# Reshaping a nanobody against a Paenibacillus conserved domain protein

The target is a conserved domain protein from Paenibacillus: MLVKWLEPVIESECEEINDQLLHNENGEVYSSVITIIKKNVNLDENESYELENCFLVAIRNAVEVSYRKGLIDGISIYRK

Starting nanobody: EVQLVESGGGLVQPGGSLTLSCAASGFTISTDPMAWYRQAPGKKRELVAGIGVSGFTKYMDSVKGRFTISRDNAKNSVYLQMNSLRAEDTAVYYCATERVPYGEVEDVWGQGTLVTVSS

Computed backbone of the complex, before any changes:
């Protein structure tokens, strides 16, 4: 039952983390990836769109999985 | 509440123009790829145009050169400028996120706005 009432909080925190990864300290990694995509003469704009989207999806999934795991582990420490 | 609300649909003659707008509330679109889809009666929903977080765009072949997708993150909105409209463009147009979630995170969809191109 952990997930149900916490879902709005989990979603909100994951969105904030995603925003920080794209715009703050870790935005340099994202910017580097975009720079590489833009420099690749073999990619048209449609392919660049798809590649960026795959990267963003991977980030979003990694953030969600990691956040939920940390929350579960934190609760397990509390229950001990 | 997480919502996408489309507007700007209507009746237009062939060769005419319309601008569709999509306003997001309850979330910010700045980290999402966004897209316009359309569905004509009796047909499958199809991707019309997409716009990435950094501004890369994608269009279905039949609308290239006629339609332009854009985003305005400050207004939390996405737009579809449709020019040189044809009868085959008649459909309900939907705004959506282009998330491809693993697990239970799903795309957000609007309810649609009707575009009718009638000669």
């Amino acid at each position: 039952m952990l997930v149900k009432w916490l879902e709005p909080v989990i979603e909100s925190e994951c969105e904030e983390i995603n925003d920080q990864l794209l715009h703050n300290e870790n935005g340099e990694v994202y910017s580097s990836v975009i720079t590489i995509i833009k420099k690749n003469v073999n990619l048209d704009e449609n392919e660049s769109y798809e590649l960026e989207n795959c990267f963003l999806v991977a980030i979003r999934n990694a953030v969600e999985v990691s956040y939920r795991k940390g929350l579960i582990d934190g609760i397990s420490i509390y229950r001990k | 509440e997480v919502q996408l609300v489309e507007s700007g649909g209507g009746l237009v003659q062939p060769g005419g123009s319309l601008t569709l707008s999509c306003a997001a509330s309850g979330f910010t679109i700045s980290t999402d790829p966004m897209a316009w889809y359309r569905q004509a009666p009796g047909k499958k929903r199809e991707l019309v145009a997409g716009i990435g977080v950094s501004g890369f765009t994608k269009y279905m072949d039949s609308v290239k050169g006629r339609f332009t997708i854009s985003r305005d993150n400050a207004k939390n909105s996405v737009y579809l400028q449709m020019n040189s409209l044809r009868a085959e463009d008649t459909a309900v147009y939907y705004c959506a996120t282009e998330r491809v979630p693993y697990g239970e995170v799903e795309d957000v969809w609007g309810q649609g706005t009707l575009v009718t191109v009638s000669s």

All structures and binding effects here come from computation rather than measurement.

## CDR2 and its neighbouring loops

Q: What happens when the nanobody takes I to F at position 51, G to E at 52, T to N at 57 and R to G at 99? The first two originally graze target Y49, T57 hydrogen-bonds to target E45, and R99 salt-bridges target E15.

A: The design ranks lower than its parent, the starting nanobody. No reliable pose emerges, so the cause is unclear.

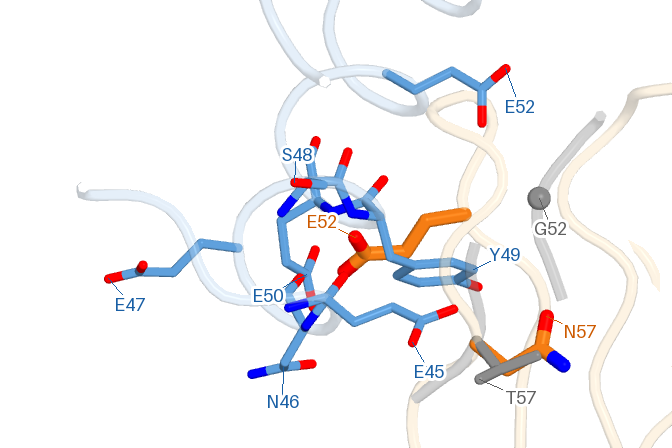
Replacements at 52 and 57 overlaid on the parent's pose, with old side chains gray, new ones orange and target residues, including E45 and Y49, blue. Here and below, any dashes link polar atoms that lie close in one sampled model; only those that persist from model to model count as bonds in the text.

Q: What about T to G at position 31, V to I at 53, K to S at 58 and Y to A at 102? On the target, these positions respectively touch D19 and L22, meet L56, salt-bridge E50 and graze N61.

A: Together they are predicted to diminish binding. Losing the salt bridge may contribute, but the pose is uncertain.

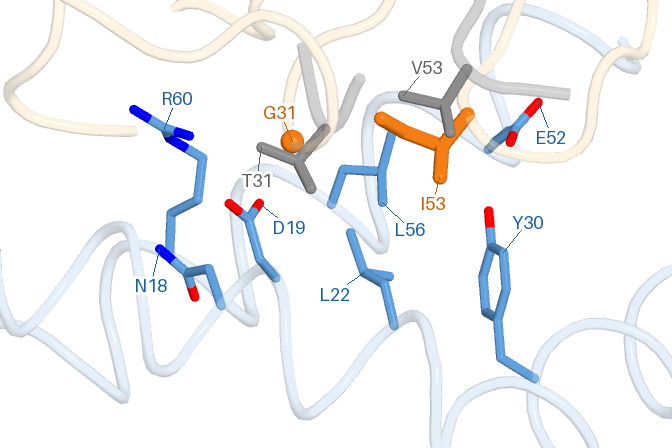
Replacements at 31 and 53 near target D19, L22 and L56.

Q: How does F to V at position 56 fare? The ring lies against target I37, K38, E45, S48, Y49 and E52.

A: It ranks lower, without a dependable pose. Valine plausibly covers too little of this broad patch.

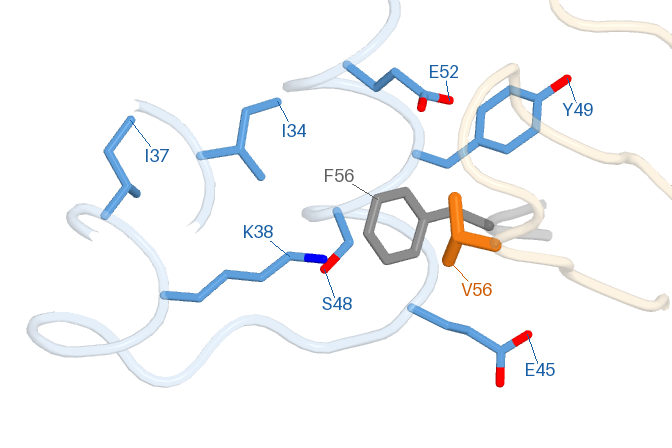
F to V at position 56 near target I37, K38 and Y49.

Q: And G to Y at position 52, where glycine just brushes target Y49 and E52?

A: Predicted binding diminishes. The placement is unresolved, though a bulky ring may crowd the target helix.

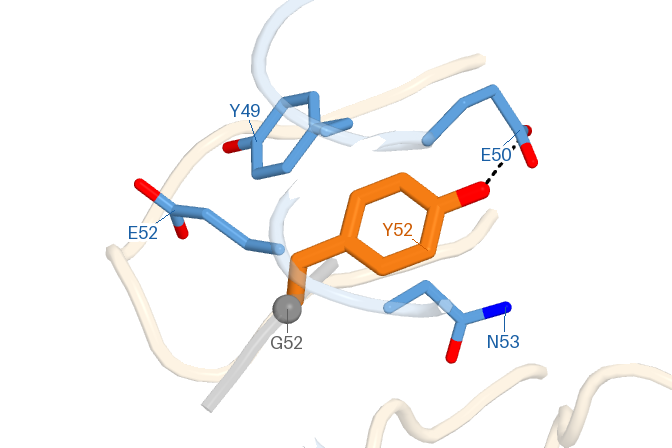
G to Y at position 52 beside target Y49 and E52.

Q: What does S to G at position 54 do? The serine hydrogen-bonds to target E52 through both backbone and side chain.

A: This design ranks lower and has no trustworthy pose. Glycine removes the hydroxyl and may loosen the loop.

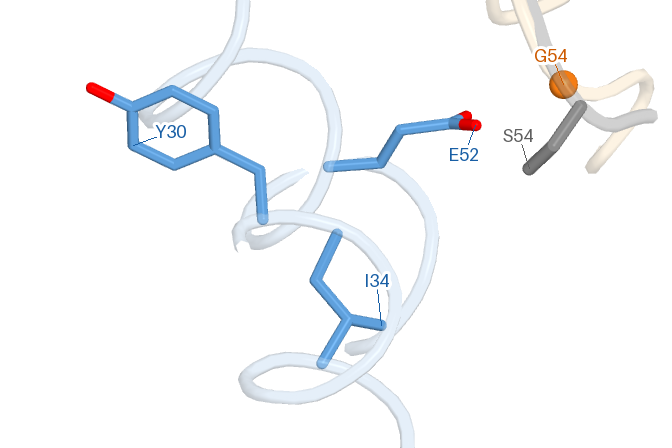
S to G at position 54 near target Y30, I34 and E52.

Q: Suppose we combine G to L at position 50, F to Y at 56, V to I at 100 and Y to S at 102? Binder F56 covers the patch around target Y49 and V100 touches target V57, while the others make only glancing contact.

A: The combination ranks lower. With no settled pose, contacts cannot explain why.

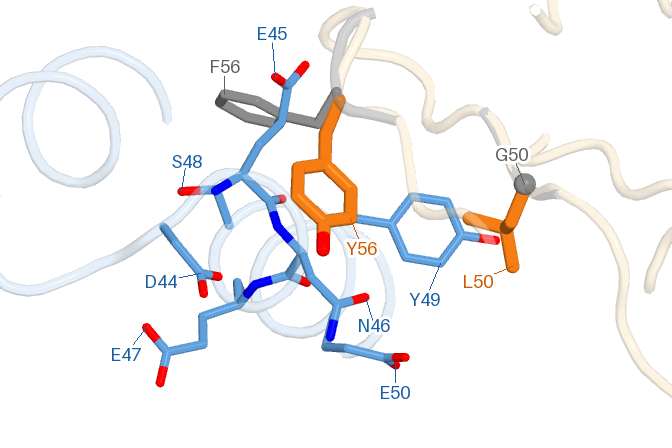
Replacements at 50 and 56 overlaid on the parent's pose, near target E45 and Y49.

Q: What follows from T to K at position 57, K to T at 58, V to F at 100 and V to N at 105? On the target, the originals respectively hydrogen-bond to E45, salt-bridge E50, touch V57 and skim E64.

A: Binding is expected to diminish. The geometry is uncertain, but disturbing both polar links could matter.

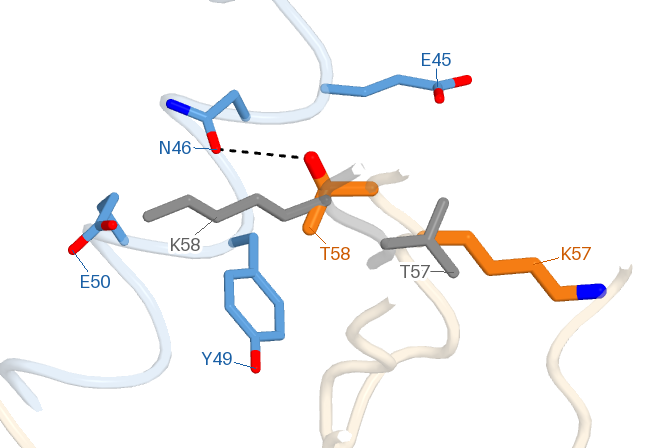
Replacements at 57 and 58 near target E45 and E50.

Q: How about F to I at position 56, exchanging the ring that rests on target I37, K38 and Y49?

A: It ranks lower, with no clear pose. Hydrophobicity alone seems insufficient in this parent.

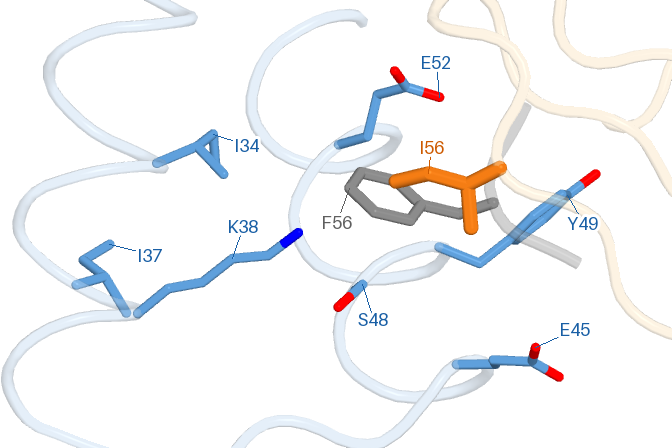
F to I at position 56 near target I37, K38 and Y49.

Q: And F to Y at position 56 alone, against that same patch?

A: Tyrosine also ranks lower and cannot be placed reliably. Its extra hydroxyl may be awkward to accommodate.

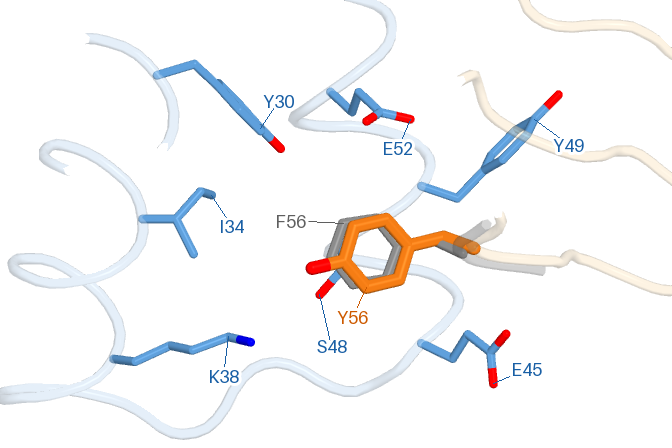
F to Y at position 56 near target K38, Y49 and E52.

## CDR3 and CDR1

Q: What comes of Y to I at position 102, in CDR3, where tyrosine only skims target N61 and E64?

A: The replacement is predicted to diminish binding. No convincing pose results, and such faint original contacts do not explain the loss.

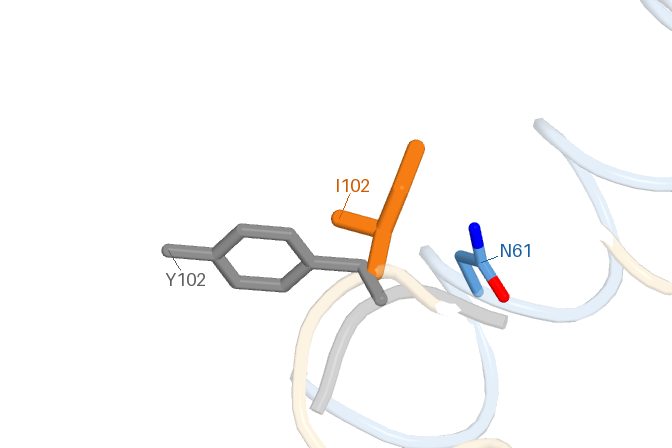
Y to I at position 102 near target N61.

Q: How does P to T at position 33, in CDR1, compare? The proline rests against target N53 and L56.

A: It ranks far higher and becomes the parent. Binder T33 touches target Y49 and hydrogen-bonds to N53, a bond proline's side chain cannot make and a likely source of the gain. Elsewhere, binder S54 reaches target I34, and binder V105 reaches target R60 and N61.

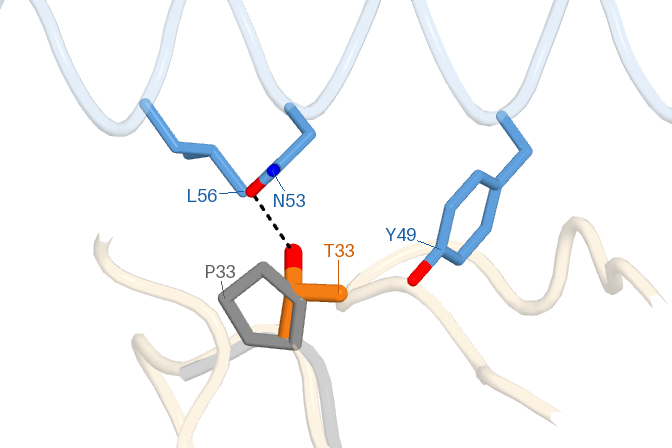
P to T at position 33 near target Y49, N53 and L56.

Q: What about T to L at position 31, S to M at 54, E to K at 104 and V to T at 105? The first two hydrogen-bond to target R60 and E52 respectively, and the others both touch target E64.

A: This design ranks far lower. Binder L31 and M54 lose their side-chain hydrogen bonds, and K104 has no stable contact. These losses may outweigh the new bond from T105 to target E64.

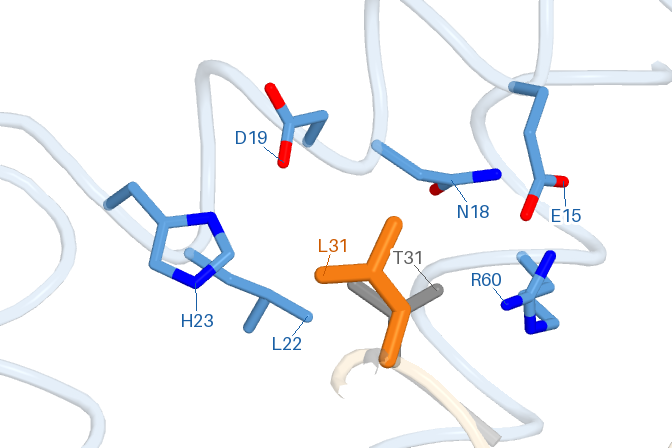
T to L at position 31 near target D19, L22 and R60.

## Around target Y49 and E52

Q: What does G to T at position 52 do? This CDR2 glycine hardly meets target Y49 and E52.

A: It is predicted to boost binding and joins T33 in the parent. Threonine touches both target residues and hydrogen-bonds to E52, while binder E98 gains a bond to target Y49. Although some contacts elsewhere disappear, a small polar side chain seems to fit where tyrosine does not.

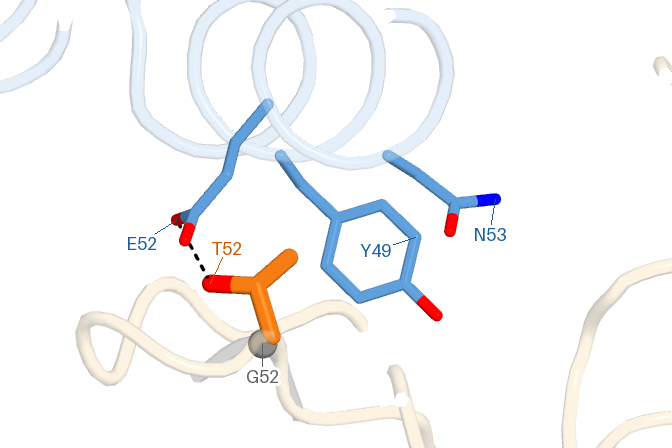
G to T at position 52 beside target Y49, E52 and N53.

Q: Suppose we make D to N at position 32, T to V at 33, T to S at 52 and Y to D at 102? On the target, these respectively salt-bridge R60, hydrogen-bond to N53, hydrogen-bond to E52 and graze N61.

A: Predicted binding diminishes sharply. The salt bridge becomes a hydrogen bond, and the bond to target N53 vanishes. Binder D102 pairs with target R68 but approaches the target's acidic E7 and E64. The lost bonds and charge repulsion could each contribute.

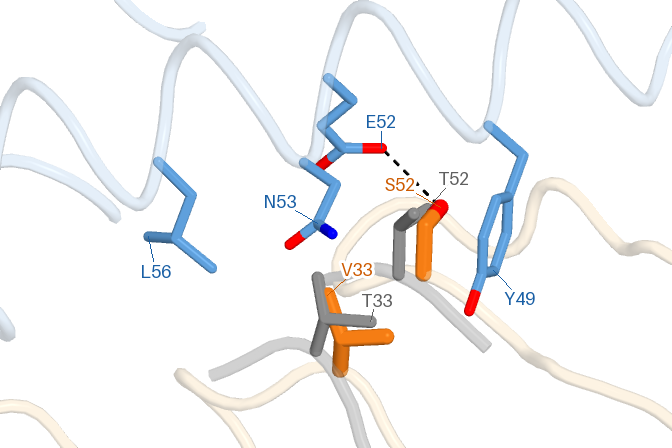
Replacements at 33 and 52 near target Y49, E52 and N53.

## Across the target's helical face

Q: What follows from T to S at position 28, S to R at 30, T to S at 31 and F to I at 56? On the target, the originals respectively brush E15, bond through the backbone to H23, touch N18, D19, L22 and R60, and cover the patch around Y49.

A: The design ranks higher, and all four replacements enter the parent. Binder R30 salt-bridges target D19, and S31 hydrogen-bonds to target D19 and H23. Binder S28 has no lasting contact, and I56 covers less than the ring did. Since isoleucine alone ranks lower in the starting nanobody, CDR1 may supply the gain, but no design isolates it.

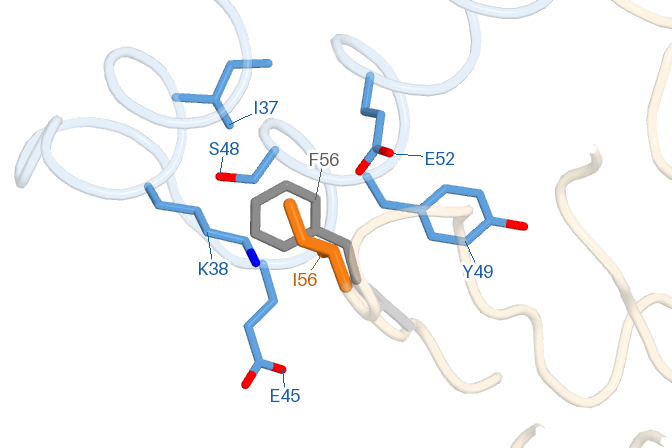
F to I at position 56 near target K38, S48 and Y49.

Q: How about D to E at position 32, V to L at 53, S to R at 54 and E to R at 98? Their target partners include R60, L56, E52 and Y49, respectively.

A: It ranks far lower, despite a salt bridge from binder R54 to target E52. Binder E32 approaches the like-charged target E15, position 54 loses its backbone bonds to target Y30 and K38, and binder Y102 loses its bond to target E50. The longer side chains may disturb the fit.

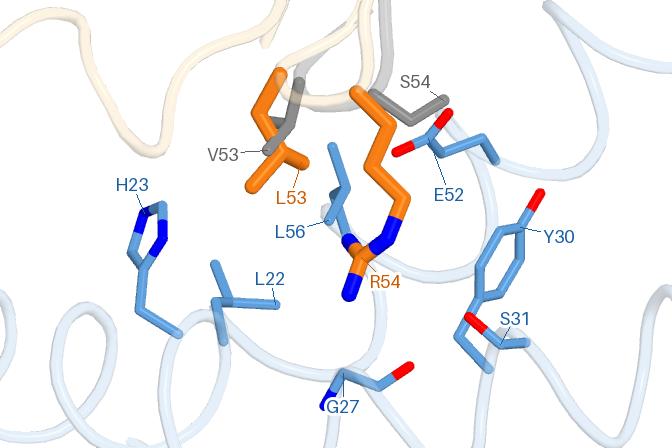
Replacements at 53 and 54 near target Y30, E52 and L56.

Q: And S to I at position 31, T to S at 52, S to R at 54 and V to E at 105? Position 31 hydrogen-bonds to target D19 and H23, positions 52 and 54 bond to target E52, and 105 touches target R60, N61 and E64.

A: These are predicted to diminish binding greatly, so the parent stays. Binder I31 trades hydrogen bonds for packing, R54 again loses backbone bonds, and S52 keeps its contacts. Binder E105 pairs with target R60 but may be repelled by target E64. No single cause is isolated.

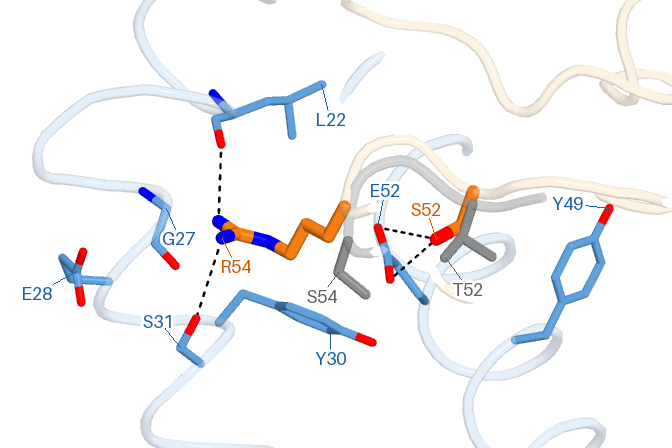
Replacements at 52 and 54 near target Y30, Y49 and E52.

## What the interface favors

The best design carries S28, R30, S31, T33, T52 and I56, and ranks far higher than the start: EVQLVESGGGLVQPGGSLTLSCAASGFSIRSDTMAWYRQAPGKKRELVAGITVSGITKYMDSVKGRFTISRDNAKNSVYLQMNSLRAEDTAVYYCATERVPYGEVEDVWGQGTLVTVSS

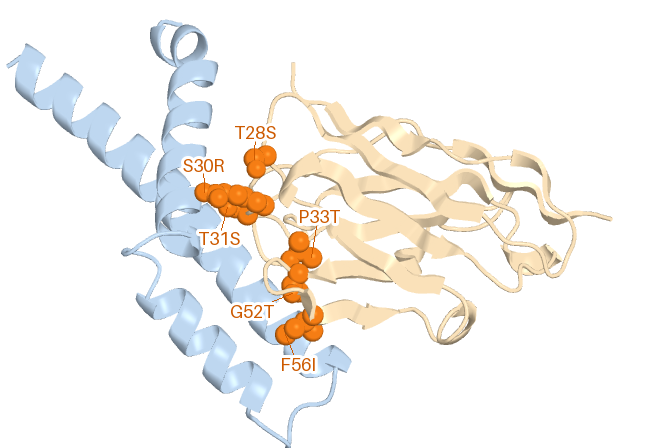
The final complex, with target pale blue, binder pale orange and replaced side chains as orange spheres.

The predictions favor small hydrogen-bonding side chains at the centre of the interface. The clearest cases, each tested alone, are threonine at 33 facing target N53, and threonine at 52 and serine at 54 facing target E52.

Around them, the favored design matches charges: binder R30, D32 and K58 pair with target D19, R60 and E50. Binder S31 adds hydrogen bonds, while V53, Y102 and V105 supply packing. Position 56 prefers phenylalanine in the starting nanobody, although isoleucine is tolerated alongside the later replacements.

The predictions argue against bulk at 52, glycine at 54 and replacing tyrosine at 102. More tentatively, since the evidence comes from combined replacements, they disfavor long side chains at 54, large hydrophobic ones at 31 and new acidic groups near target E15 or E64.